User: Which surface of this DUF3828 domain-containing protein from Flavobacteriaceae does my 63-residue minibinder cover?

The target is MRNTLKIFGLILICFCACKNPKENTDSFTKTKQTETVESKIAILRNTEYNNWLEKNYGFKSWNPTDKDLNLVQEILDKAIDDKEFDFLKKPIKESIESYYRQYVPYVNKNGERLVEINAFCEILENPPSPENGINEWTKMDWHKEYVMVEDGGPCYWRITINIDTMEFKDLMVNGVA

The starting binder is MIRIRRINGKMEIEFITSDTIRVYVLDSDGNPLRYVREYYDDDDNVIRREVYEWRDGKWVRID

Predicted complex (target, then binder):
Amino acid sequence: MRNTLKIFGLILICFCACKNPKENTDSFTKTKQTETVESKIAILRNTEYNNWLEKNYGFKSWNPTDKDLNLVQEILDKAIDDKEFDFLKKPIKESIESYYRQYVPYVNKNGERLVEINAFCEILENPPSPENGINEWTKMDWHKEYVMVEDGGPCYWRITINIDTMEFKDLMVNGVA
Amino acid sequence: MIRIRRINGKMEIEFITSDTIRVYVLDSDGNPLRYVREYYDDDDNVIRREVYEWRDGKWVRID
Repeated sequence: MRNTLKIFGLILICFCACKNPKENTDSFTKTKQTETVESKIAILRNTEYNNWLEKNYGFKSWNPTDKDLNLVQEILDKAIDDKEFDFLKKPIKESIESYYRQYVPYVNKNGERLVEINAFCEILENPPSPENGINEWTKMDWHKEYVMVEDGGPCYWRITINIDTMEFKDLMVNGVA
Repeated sequence: MIRIRRINGKMEIEFITSDTIRVYVLDSDGNPLRYVREYYDDDDNVIRREVYEWRDGKWVRID
């Protein structure tokens, strides 16, 4: 039962073809529950998206250590210095840190360890659902679900980090529709 | 995976899993309009489809 894999394939083709983008909206966040310190980084492991990458491309997930995450930050700093993030408001590093960022670690066909960073400036809400009997809007679970928005402008961007080569590639910013 | 698209002033929110797709359609103000859930077999054929409309604050199945 893998129709969603074929639809992901269609979506992935749009990923590769859709470099341009669009609009943003502010998120609605419930900050009072349990006083968890919400990190703006979520590392996606063992999600349906990780499984899809492995099944479709052979890209296995991997578990970054804190040292590996420091390398990711070093490469991001290099991308900032190389003007890749000039679409953001200055100061650029603070602007990057204001985004929610999904880190998707995967190993490519060459055995290199990559992290895709998928960024958004807000967390959208799920509409009420007939399945759960709850008639309320709920925060999207961006710790478990890869979030792809096809427009929304600079609120949505992504970049790929290769910690084995110390390089970045494929910065993509959503356009405005 | 969650995919979000804006088409002709409406927002589509898709929730995609290995064997289902759920699609919400919202108007330009964010109000629910329609919800579709599709189930797929291993050959990517739709084997079941459920269509709902938003009526009076709830989803009502219409198919």

Advisor: The binder's first strand pairs with the target's strand around M148, while its sheet lies against the target's proline-rich loop, N126 to E131, and nearby W137 and M140. All structures and binding effects here are computed, not measured. Each mutant is built on the best design so far, called the reference, and compared with it.

User: After I to V at position 4, does the binder bind more or less avidly?

Advisor: More avidly, the prediction suggests, so this mutant becomes the reference. In the first strand, V4 keeps isoleucine's backbone hydrogen bonds to target M148 and E150 and its contacts with L124 and V149, but no longer reaches M140. The binder shifts, and its R6 gains a salt bridge to target D151. The shorter side chain may let the paired strands settle better.

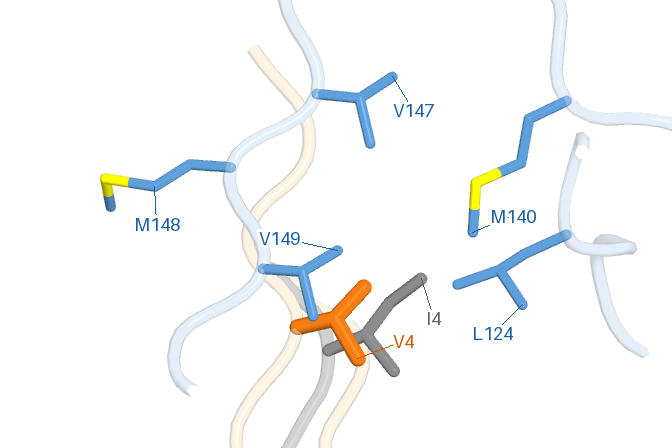
I to V at position 4, with the old side chain gray, the new one orange, and target L124, M140, M148 and V149 blue. These views use one predicted model apiece and draw its polar contacts as dashes; the text follows the consensus of the predictions, so the two can differ.

User: How should Y to F at position 40 rank?

Advisor: Level with the reference in predicted binding, so it is not kept. In the reference, this fourth-strand tyrosine has no lasting target contact, and phenylalanine only grazes target R2. The hydroxyl appears dispensable.

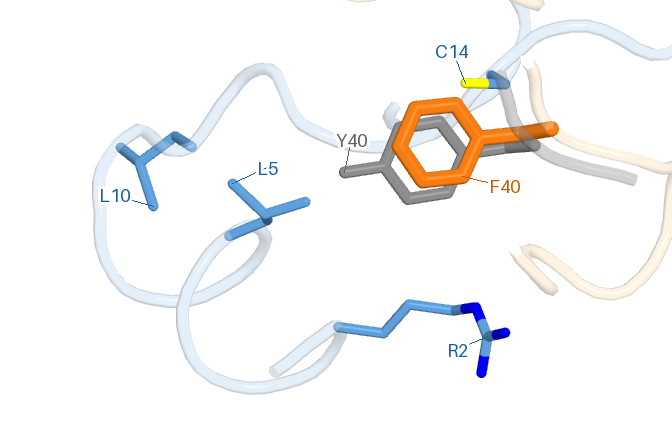
Y to F at position 40, near target R2 and L5.

User: Does L to Y at position 26 strengthen binding?

Advisor: No, predicted binding gets much weaker. The third-strand leucine rests against target P127, and tyrosine reaches W137 too. But the binder moves, and its I13, P32 and Y35 lose contact with target P127, W137 and P130, respectively. The larger ring probably crowds its neighbors off the target.

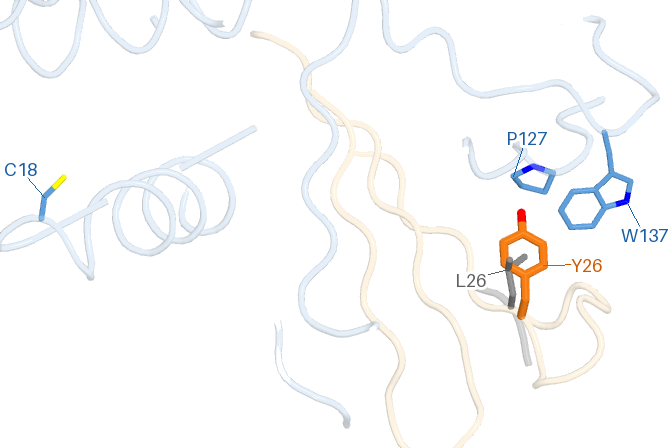
L to Y at position 26, beside target P127 and W137.

User: With I to V at position 7, is binding more or less avid?

Advisor: Apparently neither; modelled binding looks unchanged. Neither residue at this first-strand position holds onto the target. The bridge from binder R6 to target D151 disappears at no evident cost.

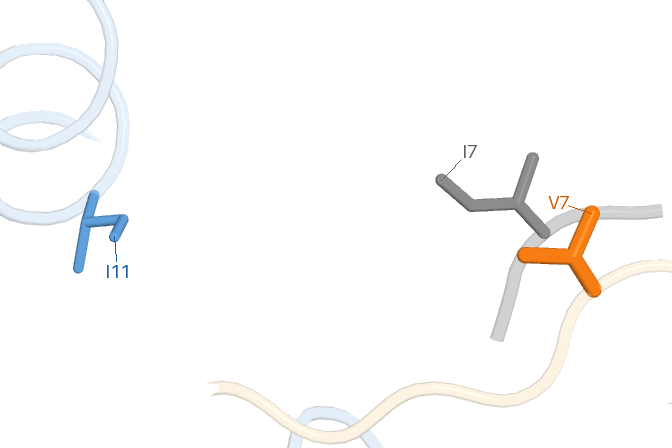
I to V at position 7, near target I11.

User: Where does N to D at position 31 rank?

Advisor: Level with the reference, as computed. This binder loop residue makes no sustained contact in either form, so the added charge has no partner to attract or repel.

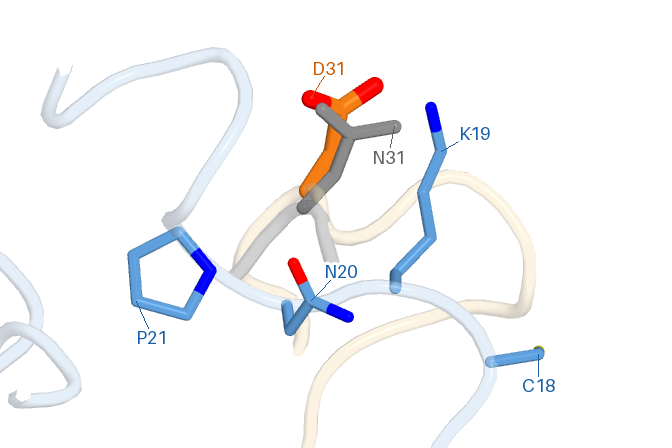
N to D at position 31, near target C18, K19 and N20.

User: Do E to N at position 14 and L to V at position 26 together strengthen binding?

Advisor: No, predicted binding stays about the same. In the second strand, E14 only brushes target I7, and asparagine lets go. V26 retains target P127 and adds W137. A compact hydrocarbon seems to fit where tyrosine does not, although the two replacements are not separated.

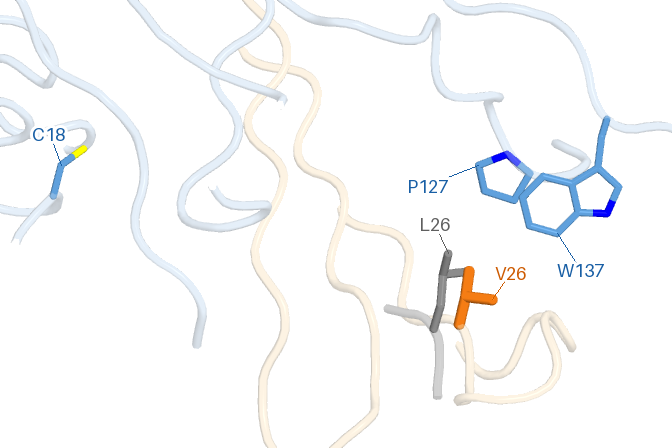
L to V at position 26, beside target P127 and W137.

User: After R to I at position 5, is binding more or less avid?

Advisor: Less avidly is how the binder is predicted to bind. R5, in the first strand, lies along target E150, which isoleucine hardly reaches. The binder shifts and its R3 gains a salt bridge to E150, yet that does not compensate. A polar side chain may suit this acidic neighbor better.

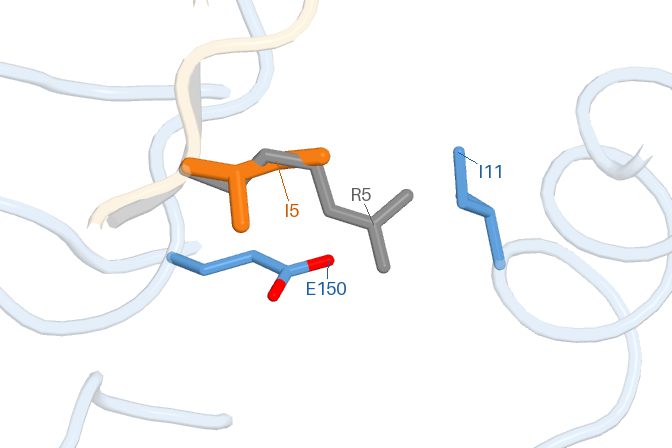
R to I at position 5, near target E150 and I11.

User: How does N to D at position 45 compare?

Advisor: It is predicted to rank level with the reference. The binder moves somewhat, but neither version of this loop residue engages the target.

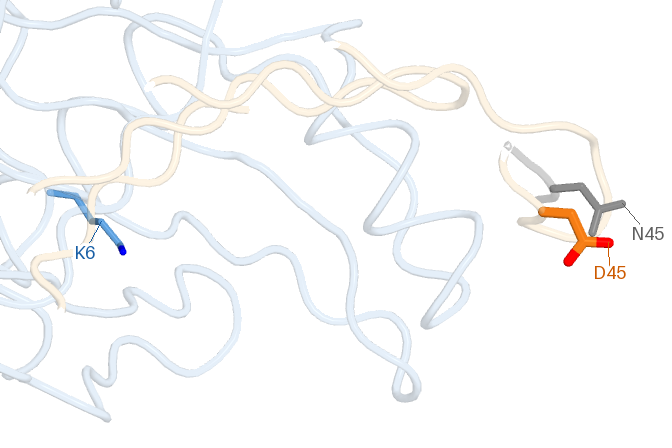
N to D at position 45, near target K6.

User: Does W to Y at position 59 strengthen binding?

Advisor: No, modelled binding stays about the same. In the sixth strand, tyrosine reproduces tryptophan's hydrogen bond to the backbone of target P128 and its contacts with S129 and P130. Both offer a flat ring and a hydrogen-bond donor, which probably makes them interchangeable here.

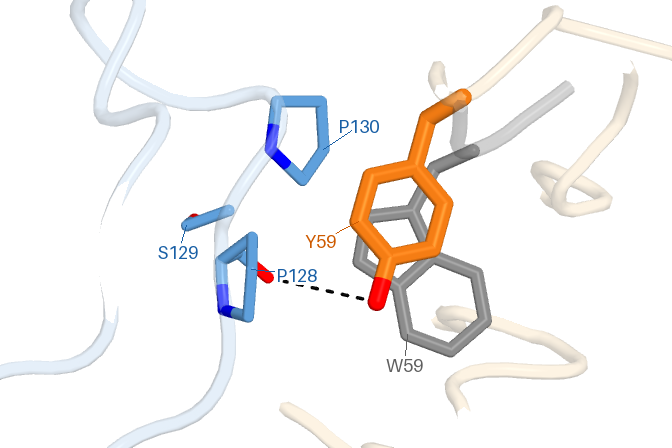
W to Y at position 59, beside target P128, S129 and P130.

User: After F to Y at position 15, does the binder bind more or less avidly?

Advisor: More avidly, by the prediction, and the replacement joins V4 in the reference. The second-strand phenylalanine lies against target N126; tyrosine keeps that contact and adds a hydrogen bond to it. A hydroxyl suits this polar amide and plausibly explains the gain. Other contacts also rearrange, with binder R22 gaining a salt bridge to target E131 and R6 losing its bridge to D151.

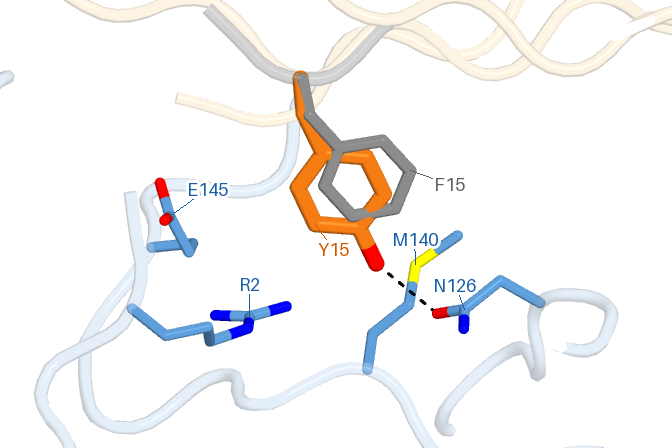
F to Y at position 15, with target N126, M140 and E145.

User: How should R to N at position 5 with R to Y at position 22 rank?

Advisor: Level with the reference in the prediction. N5 preserves the contact with target E150, suggesting that polarity without charge can suffice there. In the third strand, Y22 gives up arginine's salt bridge to target E131, while binder R6 regains D151. The pair is not kept.

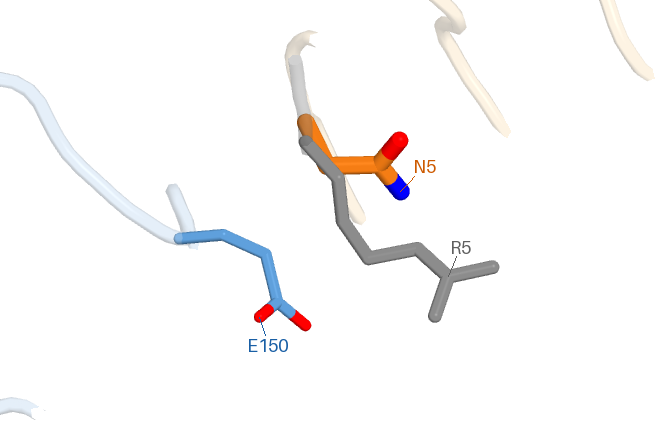
R to N at position 5, beside target E150.

User: Do P to L at position 32 and R to K at position 37 strengthen binding?

Advisor: Yes, they strengthen predicted binding, and both enter the reference. The binder's loop proline touches target P127 and W137; leucine adds P128, covering more of this nonpolar patch. In the fourth strand, K37 preserves arginine's salt bridge to target E131. Binder Y24 also gains a hydrogen bond to the P128 backbone, though R22 loses its bridge and E50 comes near the like-charged E131. Leucine's wider reach is a plausible cause, but neither replacement is tested alone.

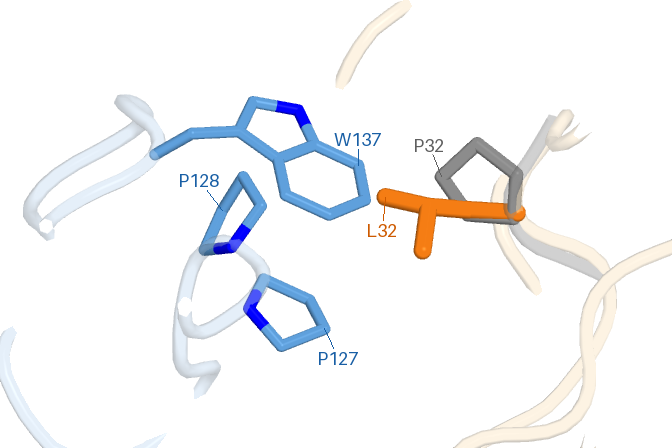
P to L at position 32, with the old binder laid onto the new pose, beside target P127, P128 and W137.

User: With E to K at position 38, is binding more or less avid?

Advisor: Apparently neither; computed binding looks unchanged. This fourth-strand position has no stable target contact with either charge, which probably explains why the reversal is tolerated.

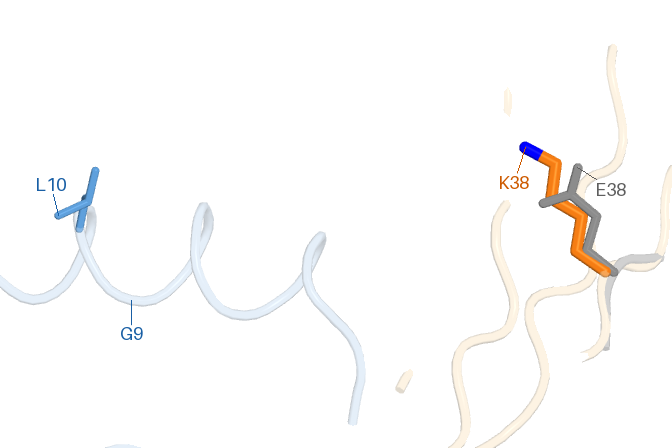
E to K at position 38, near target G9 and L10.

User: Where does Y to D at position 15 with Y to H at position 52 rank?

Advisor: Far below the reference in predicted binding. D15 loses both the ring contact and the hydrogen bond with target N126, and puts a negative charge near target E145. In the fifth strand, H52 only skims target P130, which tyrosine leans on. Binder Y24 also loses its hydrogen bond to P128. Repulsion and lost packing could both contribute, so neither replacement takes sole blame.

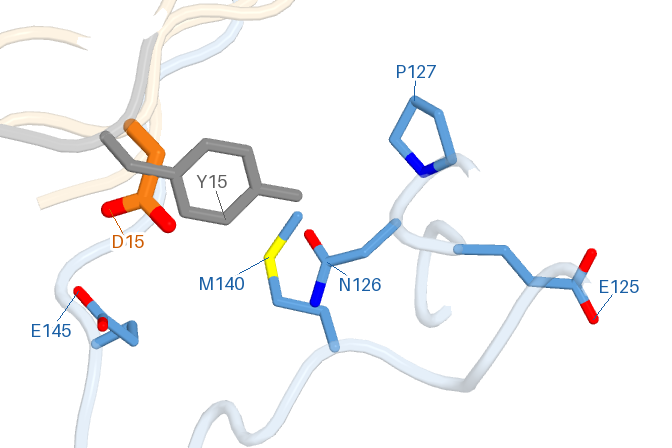
Y to D at position 15, near target N126 and E145.

User: Do E to P at position 14 and E to Q at position 38 strengthen binding?

Advisor: No, predicted binding gets much weaker, and the binder sits differently on the target. Neither position has a firm contact before or after, so direct contacts do not explain it. Proline lacks a backbone NH and may disrupt the binder's second strand. That is an inference, supported by position 38 tolerating lysine.

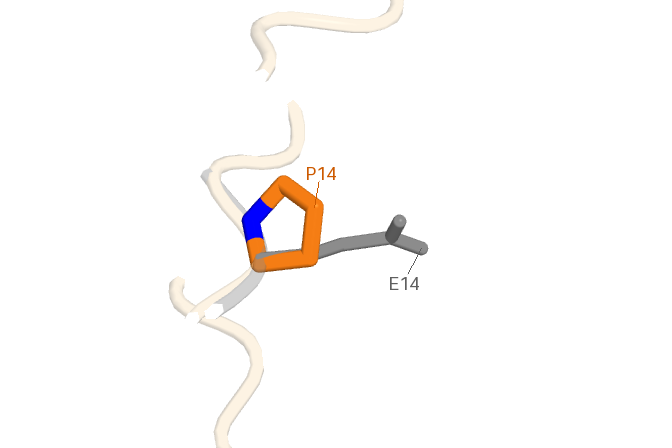
E to P at position 14, with the old binder laid onto the new pose and no target residue close enough to draw.

User: After E to N at position 38 and Y to L at position 52, is binding more or less avid?

Advisor: Apparently neither; the prediction looks unchanged. Position 38 still stays clear of the target, while L52 maintains the contact with target P130. Nonpolar surface against that proline seems enough, even without an aromatic ring.

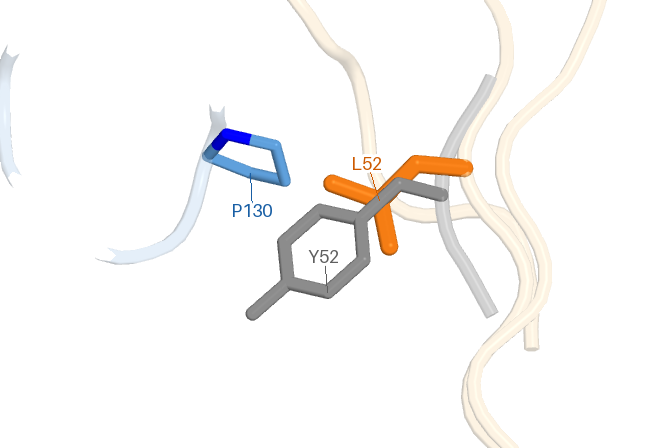
Y to L at position 52, beside target P130.

User: How should I to L at position 21 rank?

Advisor: Level with the reference, as modelled. The third-strand isoleucine makes only glancing contact with target R2, so little is lost when leucine makes none.

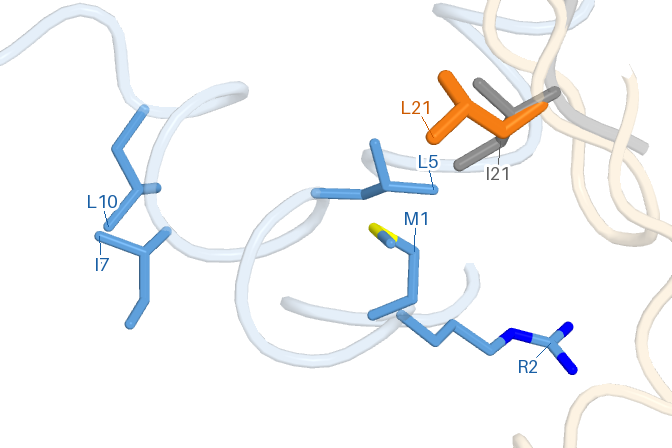
I to L at position 21, near target R2, L5 and I7.

User: Does D to Q at position 44 strengthen binding?

Advisor: No, predicted binding stays about the same. This binder loop residue trades contact with target R2 for L5 and K6. Its exact partners near the target's N-terminus seem to matter little.

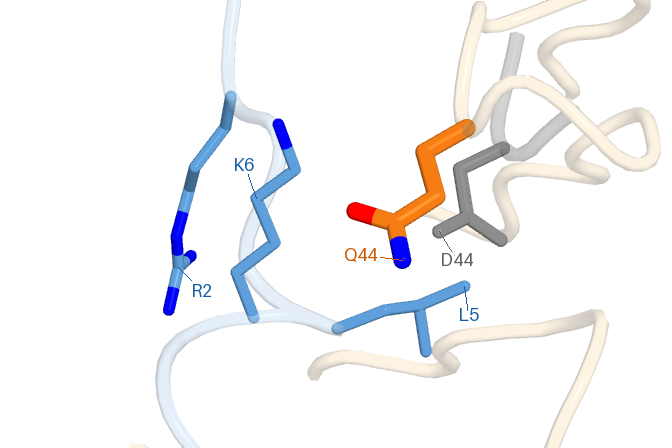
D to Q at position 44, near target R2, L5 and K6.

User: After L to K at position 26, does the binder bind more or less avidly?

Advisor: Far less avidly, the prediction indicates. In the current reference, leucine sits against target W137, which lysine scarcely meets. Binder Y24 also swaps its hydrogen bond with the P128 backbone for one with S129. A charged side chain probably suits this nonpolar patch poorly.

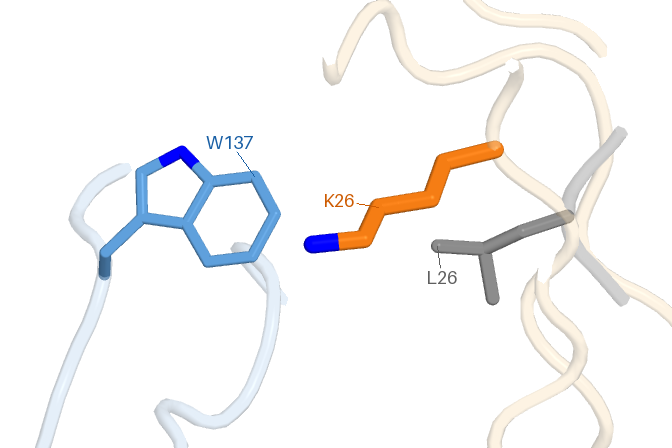
L to K at position 26, beside target W137.

User: Which design comes out best, and what does this target want?

Advisor: The best carries V4, Y15, L32 and K37. It is predicted to bind far better than the start, with a confidently modelled interface.

Its sequence is MIRVRRINGKMEIEYITSDTIRVYVLDSDGNLLRYVKEYYDDDDNVIRREVYEWRDGKWVRID

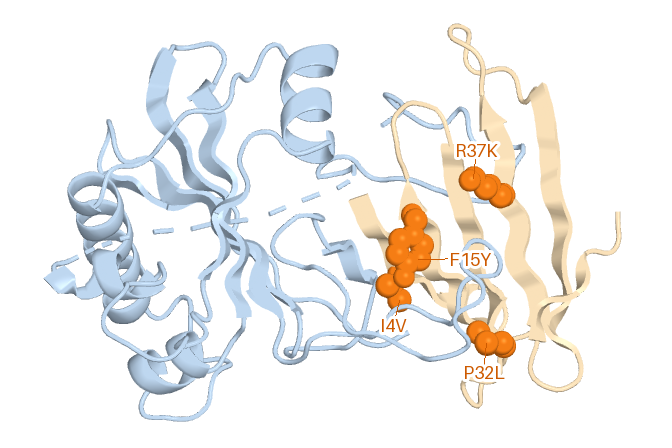
The whole final complex, with the target pale blue, the binder pale orange, and side chains that differ from the start as orange spheres.

The predictions favor a first strand paired through binder I2 and V4 with the backbone of target Y146, M148 and E150. Valine outranks isoleucine at position 4, and position 5 appears to prefer a polar residue beside target E150. Tyrosine at position 15 offers target N126 both a ring and a hydrogen bond.

Target P127, P128 and W137 appear to want aliphatic cover, from leucine or valine at binder position 26 and leucine at 32, the latter tested only alongside K37. Binder Y24 and either tryptophan or tyrosine at 59 donate hydrogen bonds to the P128 backbone. Tyrosine or leucine at 52 covers target P130, and a positive residue at 37 pairs with target E131.

The predictions argue against tyrosine or lysine at binder position 26 and isoleucine at 5. Aspartate at 15, histidine at 52 and proline at 14 are also suspect, though each appears only in a double mutant.